Designing a nanobody against copper resistance protein C

The site on copper resistance protein C from Gammaproteobacteria is a patch of strands and loops where acidic, basic and nonpolar side chains lie close together. A binder has to cover this mixed surface while satisfying the polar groups it takes out of water. All structures and effects on binding described here come from computation, with no experiment behind them.

Target sequence: MKSSNVIRSFALVLAIAAGQFSLQVAHAHAALQQSTPAANAVVASPGQIDLVFNETLIPRASRLKLLMKHGSSTMPIENFTTEIVNNGKTLRAKLPGPLAPGVYTVEYRAVGGDNHPMPGSFSFTVR

Starting nanobody: QVQLQESGGGLVQAGGSLTLSCAVSGLTFSKYNMGWFRQAPGKEREFVAAISSSGSNTYYTDSVKGRFTISRDNAKNTVFLQMNSLKPEDTAVYYCAADDQGDYGIAKEAEQYNYWGQGTQVTVSS

Here is the predicted structure of the unmutated complex.
């Protein structure tokens, strides 16, 4: 913004332009920013699994599954609870007991403010 | 259309017992995790207990562990809450809720549950 004694309409035009920039904020799809365990990590059995997203999730529409590799197929792990924390941006699985050594896949479906389901997955290994 | 209907509430003396039932229609019951929540006057709705779709996993809030038992009968599309050793602080409206993440993990937050009953009043007198 330039202001000068001669051109007062420039300041008004620049204020309008700055106001118009706020109209370009678009809702993005929910996107995974990080996970704990991280994708492809080799870890000791975790007590919890955190999926941190870029925006607040819709809790009734956002979910995760935990699958253990079993030969050429997978076996669902059902013994855990889920919660939404970190002002709605973290989907957390709490594990009541240790996971057996092996490869695990987290499959998730995240829904943010635009109501668009965003599926994704990652794996980690328990040693 | 999905309906959850609680029953079995009432007035009971401290130390007494009640069994709550929740009959569910309009969904494939065996695919849903089921939860019980309660709300005392002036308080937020709080988690009480939940049971996985298969019945294999149960979870309880600390204040009810050892006193309350959640169970389900998938042939009758019904979830139960057996409440023993009731205390005045158990006084609340009890709500049944269904979560469509039934194959994977039990939700502990009310906002994660898709369907709700109308509630049944439980009053525990001293």
């Amino acid at each position: 913004m330039k202001s000068s004694n001669v051109i007062r309409s420039f300041a008004l035009v620049l204020a309008i332009a700055a106001g118009q920039f706020s109209l370009q904020v678009a809702h993005a799809h929910a996107a995974l920013q990080q996970s704990t365990p991280a994708a492809n990590a080799v870890v000791a059995s975790p007590g919890q699994i955190d999926l941190v997203f870029n925006e607040t999730l819709i809790p009734r529409a956002s979910r995760l599954k935990l699958l253990m590799k079993h030969g050429s197929s997978t076996m669902p792990i059902e013994n855990f609870t889920t919660e939404i924390v970190n002002n709605g941006k973290t989907l957390r699985a709490k594990l009541p007991g240790p996971l057996a050594p092996g490869v695990y896949t987290v499959e998730y479906r995240a829904v943010g403010g635009d109501n668009h389901p965003m599926p994704g997955s990652f794996s980690f290994t328990v040693r | 259309q999905v309906q959850l209907q609680e029953s079995g509430g009432g007035l009971v003396q401290a130390g007494g017992s009640l069994t709550l039932s929740c009959a569910v229609s309009g969904l494939t019951f065996s695919k849903y995790n089921m939860g019980w929540f309660r709300q005392a006057p002036g308080k937020e709705r709080e988690f009480v207990a939940a049971i996985s779709s298969s019945g294999s996993n149960t979870y309880y809030t600390d204040s009810v562990k050892g006193r309350f038992t959640i169970s389900r009968d998938n042939a009758k599309n019904t979830v139960f809450l057996q409440m023993n050793s009731l205390k005045p602080e158990d006084t609340a409206v009890y709500y049944c809720a269904a979560d469509d993440q039934g194959d994977y993990g039990i939700a502990k937050e009310a906002e994660q549950y898709n369907y709700w009953g109308q509630g049944t009043q439980v009053t525990v007198s001293s």

Residues are numbered sequentially along each chain, without an antibody numbering scheme. At the start, the binder's CDR3 loop makes most of the contacts, with Ile106 and Lys108 forming backbone hydrogen bonds to the target's Phe80 and Thr82. In CDR2, Asn57 and Tyr59 meet target residues Asn79 to Thr81. Each candidate is compared with the parent, the best design so far, and substitutions lie in CDR3 unless noted.

For the Q101W/N114K candidate, we'd expect weaker binding than the parent's. Binder Gln101 rests against target Arg63. Tryptophan keeps that contact, reaches Ala61 and Arg109, and hydrogen bonds to the Arg60 backbone. Binder Asn114 only grazes target Arg60, and lysine there finds no lasting partner. Adding positive charge near an arginine may be costly, but the contacts do not settle the cause. Both substitutions are dropped.

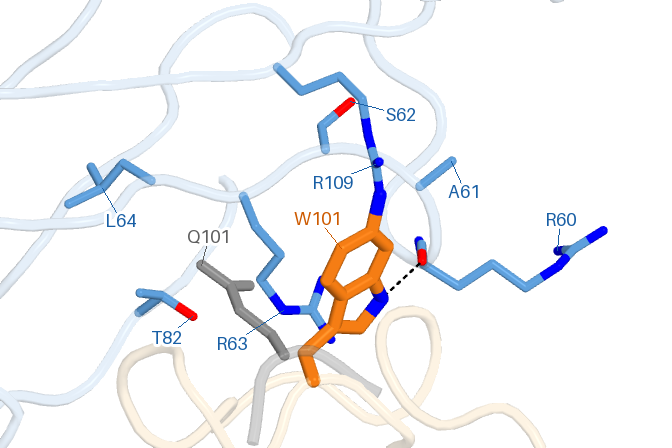
Q101W near target Arg60, Ala61, Arg63 and Arg109, with the old side chain gray, the new one orange and target residues blue. These views use one predicted model apiece and draw its polar contacts as dashes; some don't hold up in repeat predictions, and the text doesn't count them.

In the model, D103Y appears to boost binding. Binder Asp103 sits close to target Glu78, another negative charge, whereas tyrosine lies against that glutamate and presumably relieves the repulsion. Binder Asp100 also gains a salt bridge to target Arg109, while binder Gln101 leaves Arg63. This candidate becomes the parent.

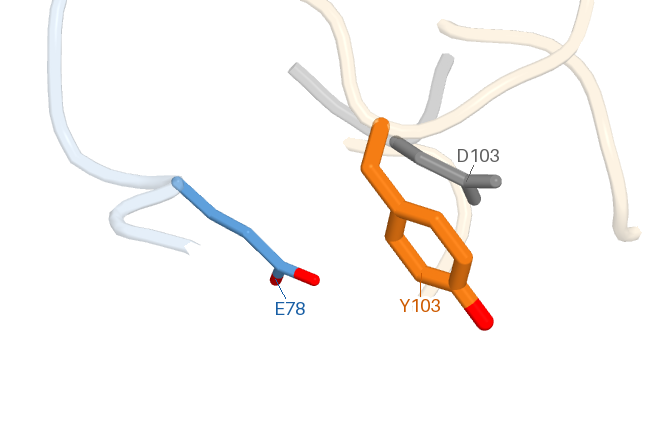
D103Y beside target Glu78.

With K108T, predicted binding is enhanced. Like lysine, threonine touches target Thr81 and pairs its backbone with Thr82. Its short side chain adds a hydrogen bond to the Thr82 backbone, which may help secure the loop. Binder Gln101 returns to target Arg63, and the Asp100 salt bridge disappears. K108T is carried forward.

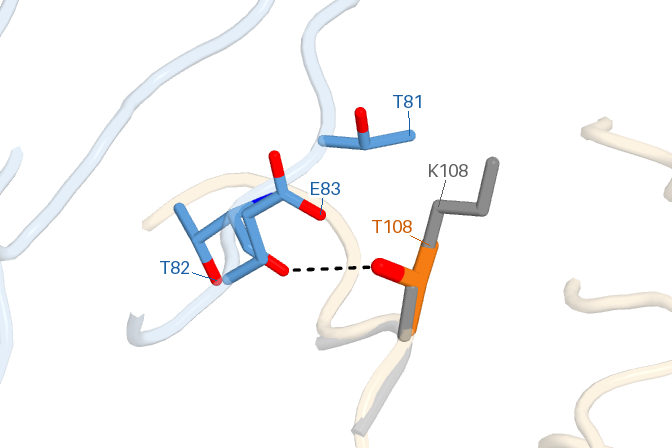
K108T alongside target Thr81, Thr82 and Glu83.

The T108A candidate probably binds far less strongly, and it cannot be placed reliably on the target. Alanine lacks threonine's hydroxyl and much of the surface that meets target Thr81. Since lysine also holds the interface without a hydroxyl, the lost bulk may matter here. Thr108 stays.

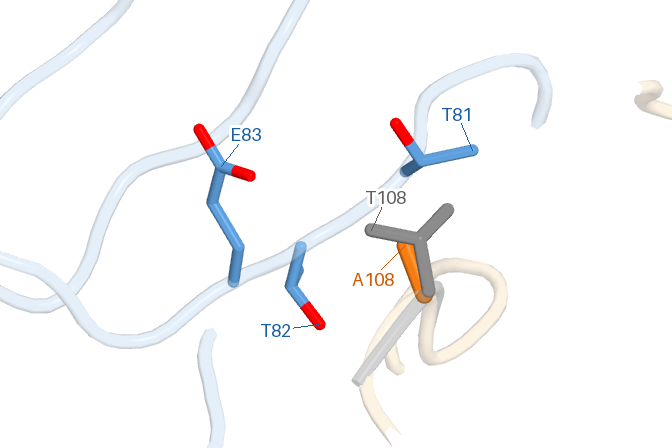
T108A next to target Thr81, Thr82 and Glu83.

With E109Q/Q112M, the binder is predicted to outperform the parent by a wide margin. Binder Glu109 lies against the like-charged target Glu83. Neutral glutamine keeps that contact, reaches Ile84 and hydrogen bonds to its backbone. Binder Gln112 touches target Pro59 and Ile84 and hydrogen bonds to Thr82. Methionine gives up that bond but nestles among Pro59, Arg63, Thr82, Glu83 and Ile84, with its backbone bonded to Arg63.

Binder Tyr103 also shifts from target Pro76 and Glu78 to Arg63, Leu64 and Lys65. Charge relief and better nonpolar contact could both contribute, though their shares cannot be separated. The pair joins the parent.

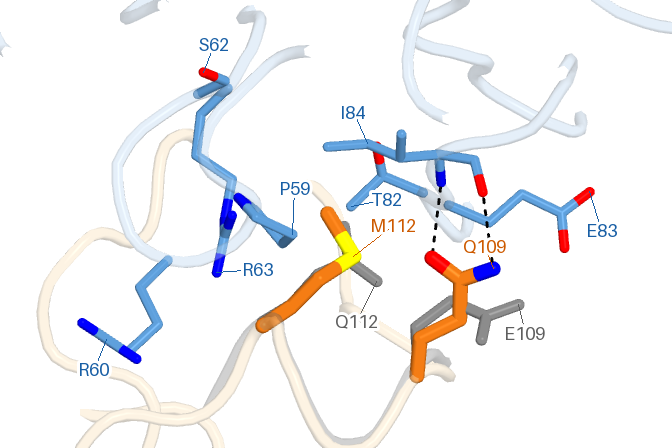
E109Q/Q112M among target Pro59, Arg63, Thr82, Glu83 and Ile84.

For T108S/Q109D, we'd expect much weaker binding than the parent's, and no dependable complex emerges. Serine removes a methyl group from the residue facing target Thr81. Aspartate restores negative charge near target Glu83 and cannot donate a side-chain hydrogen bond to Ile84. Either could be responsible, and neither is kept.

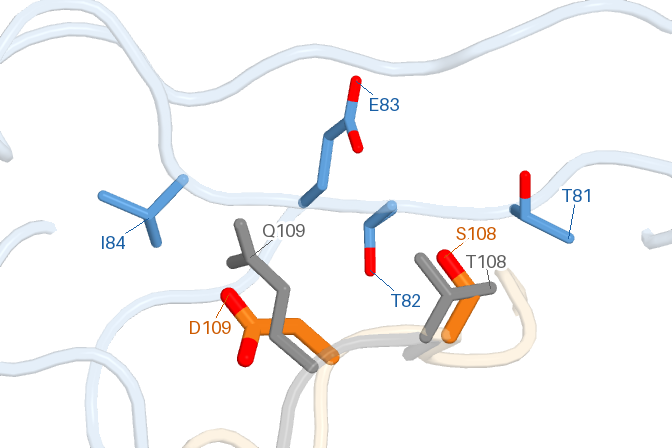
T108S/Q109D by target Thr81, Thr82, Glu83 and Ile84.

Computationally, Y103E/M112Y appears to compromise binding severely. Binder Glu103 forms a salt bridge with target Lys65 but loses tyrosine's contacts with Arg63, Leu64 and Arg109. Binder Tyr112 stays in methionine's neighborhood and hydrogen bonds to the target's Ser62 backbone, while losing the Glu83 contact and the backbone bond to Arg63. The new polar interactions seem not to repay what is lost, so the parent stands.

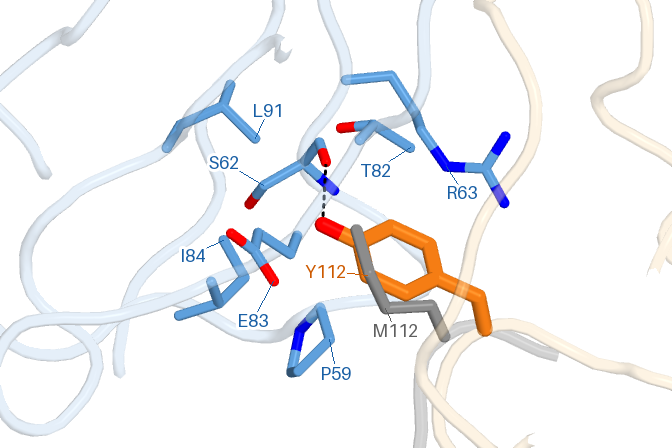
M112Y amid target Pro59, Ser62, Arg63, Thr82 and Ile84.

With G105W, predicted binding is greatly diminished. Binder Gly105 makes only faint contact with target Leu64, Phe80 and Thr82, and the tryptophan version has no trustworthy placement. There may be no room for a large ring, or the loop may need glycine's backbone freedom. Glycine remains.

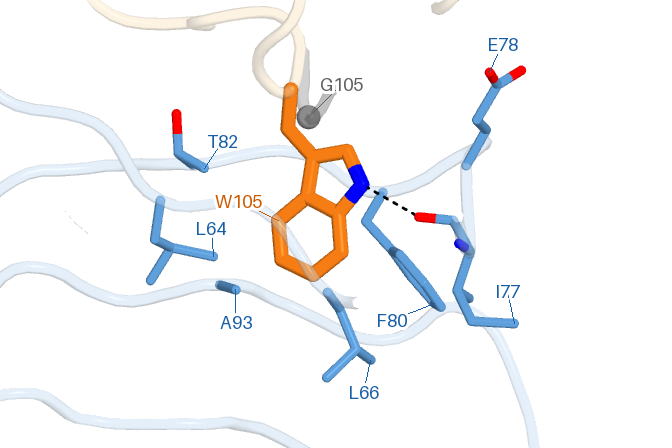
G105W near target Leu64, Phe80 and Thr82.

The A107Y candidate probably binds much less strongly. Binder Ala107 just brushes target Arg63 and Thr82, whereas tyrosine presses against both and hydrogen bonds to Arg63. Meanwhile, binder Met112 stops resting against Arg63, and binder Tyr103 loses target Lys65. The ring may make its contacts at its neighbors' expense, and it is not adopted.

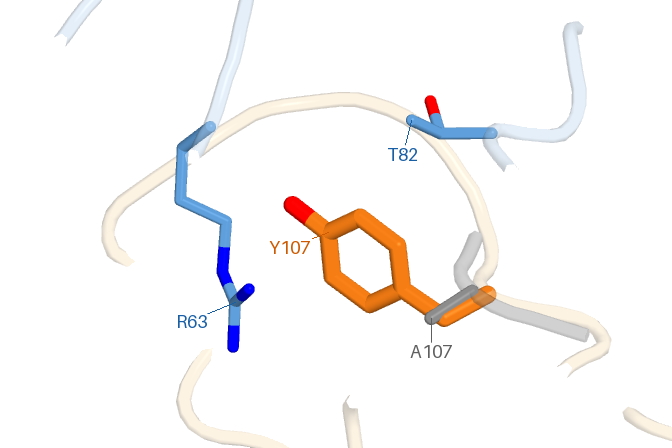
A107Y with target Arg63 and Thr82.

With N57S/M112L, the binder is predicted to fall far short of the parent. In CDR2, Ser57 replaces asparagine's contact against target Asn79 with a hydrogen bond. Binder Leu112 keeps target Pro59 and Arg63 but loses Thr82, Glu83 and Ile84, and binder Tyr103 loses Arg63, Leu64 and Arg109. Branched leucine may fit less well than flexible methionine, although the serine's effect is not isolated. Both are discarded.

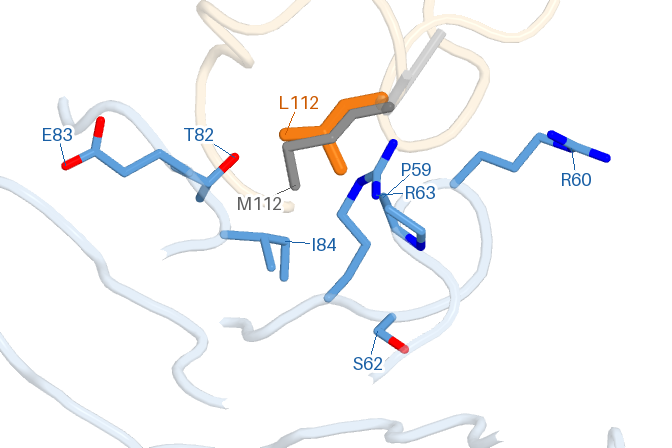
M112L among target Pro59, Arg63, Thr82, Glu83 and Ile84.

For Q109H, we'd expect binding to be far weaker than the parent's. Histidine touches target Glu83 and hydrogen bonds to it, but glutamine's contact and backbone bond with Ile84 are gone. This suggests that reaching Ile84 is worth more than pairing with the acid. Gln109 is retained.

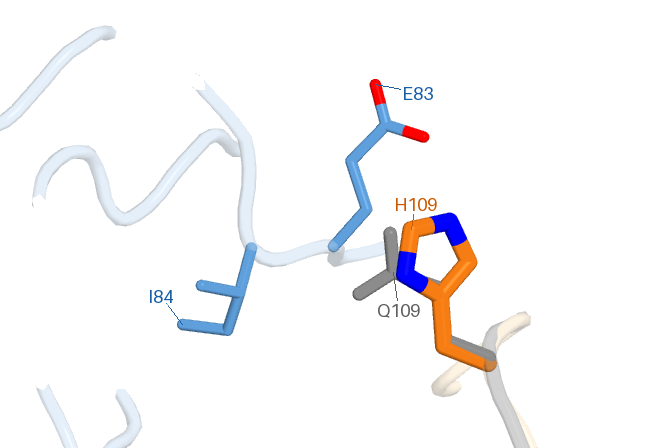
Q109H beside target Glu83 and Ile84.

In the model, I106S/T108Y appears to weaken binding sharply. The binder settles in a different orientation, with Ser106 skimming target Pro76 and Tyr108 against Met75. Their backbone bonds to target Phe80 and Thr82 vanish. Side chains may thus decide whether the backbone can pair, though either substitution could cause the move. The parent is unchanged.

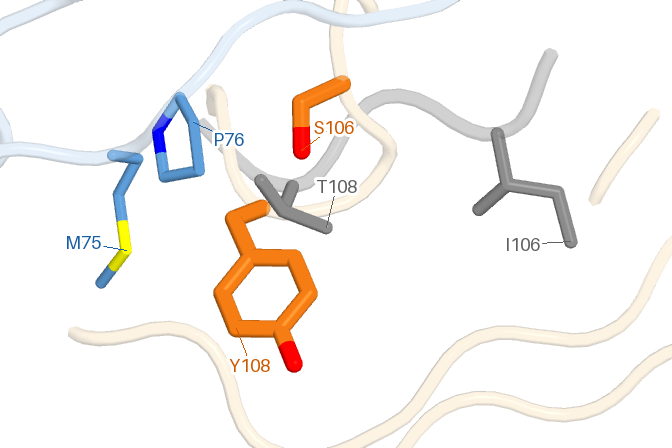
I106S/T108Y near target Met75 and Pro76, with the old binder laid onto the new pose.

With E111H, predicted binding is preserved. Glutamate and histidine both rest against target Pro59, so the charge at this position seems unimportant. With no clear gain, Glu111 stays.

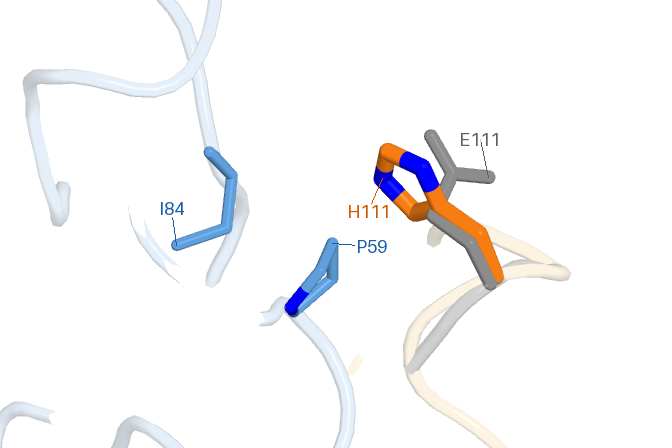
E111H near target Pro59 and Ile84.

The Y59W/Y103W candidate probably binds about as strongly as the parent. In CDR2, Trp59 still touches target Phe80 and Thr81 and adds Pro96, but loses tyrosine's hydrogen bonds to Asn79 and the Phe80 backbone. Binder Trp103 covers target Arg63, Leu64, Lys65 and Arg109 as tyrosine does, and adds target Tyr108. Both substitutions may be neutral, or their effects may cancel. The tyrosines are kept.

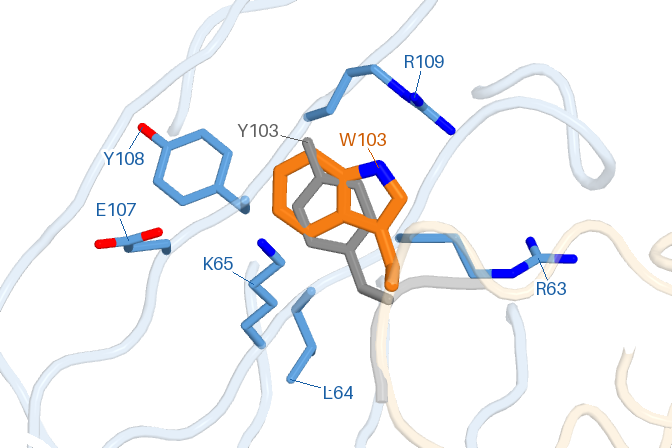
Y103W against target Arg63, Leu64, Lys65, Tyr108 and Arg109.

With Q109V, the binder is predicted to underperform the parent. Valine still touches target Glu83, but it is shorter and has no side-chain hydrogen-bond donor. Like histidine, it loses target Ile84, which again points to that interaction as glutamine's advantage. Valine is not taken up.

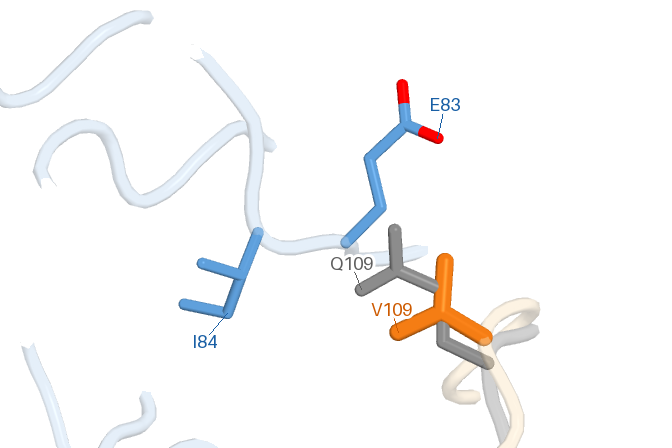
Q109V next to target Glu83 and Ile84.

The best design overall carries D103Y/K108T/E109Q/Q112M. It is predicted to bind far more strongly than the starting nanobody, and its interface is modelled with confidence.

Final sequence: QVQLQESGGGLVQAGGSLTLSCAVSGLTFSKYNMGWFRQAPGKEREFVAAISSSGSNTYYTDSVKGRFTISRDNAKNTVFLQMNSLKPEDTAVYYCAADDQGYYGIATQAEMYNYWGQGTQVTVSS

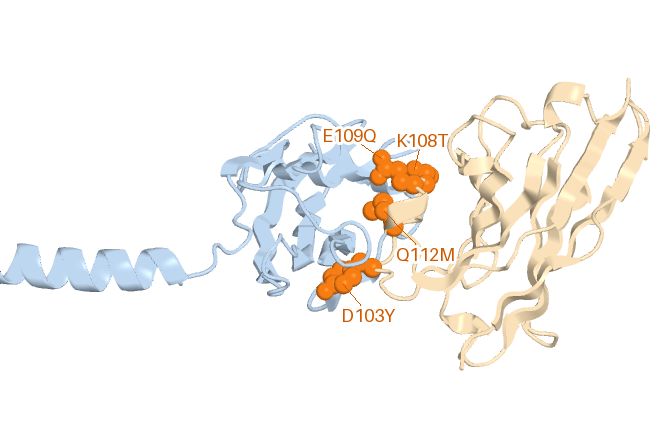
The whole final complex, with the target pale blue, the binder pale orange and side chains that differ from the start as orange spheres.

The predictions favor a CDR3 whose residues 106 and 108 pair their backbones with target Phe80 and Thr82. Threonine is the best side chain tried at 108, although its extra hydrogen bond does not persist in the final model. The binder also does best with an aromatic ring at 103 over target Arg63 to Lys65, glutamine at 109 reaching the Ile84 backbone, and methionine at 112 between Pro59 and Ile84. Binder Asp99 forms a salt bridge with target Arg63, while binder Tyr104 and CDR2 cover the stretch from Pro76 to Thr81. Position 111 accepts glutamate or histidine.

The predictions argue against acids facing target Glu78 or Glu83, large rings at binder positions 105 and 107, and trimming 108 to alanine. They also caution against gaining a hydrogen bond or salt bridge at the cost of the contacts around it.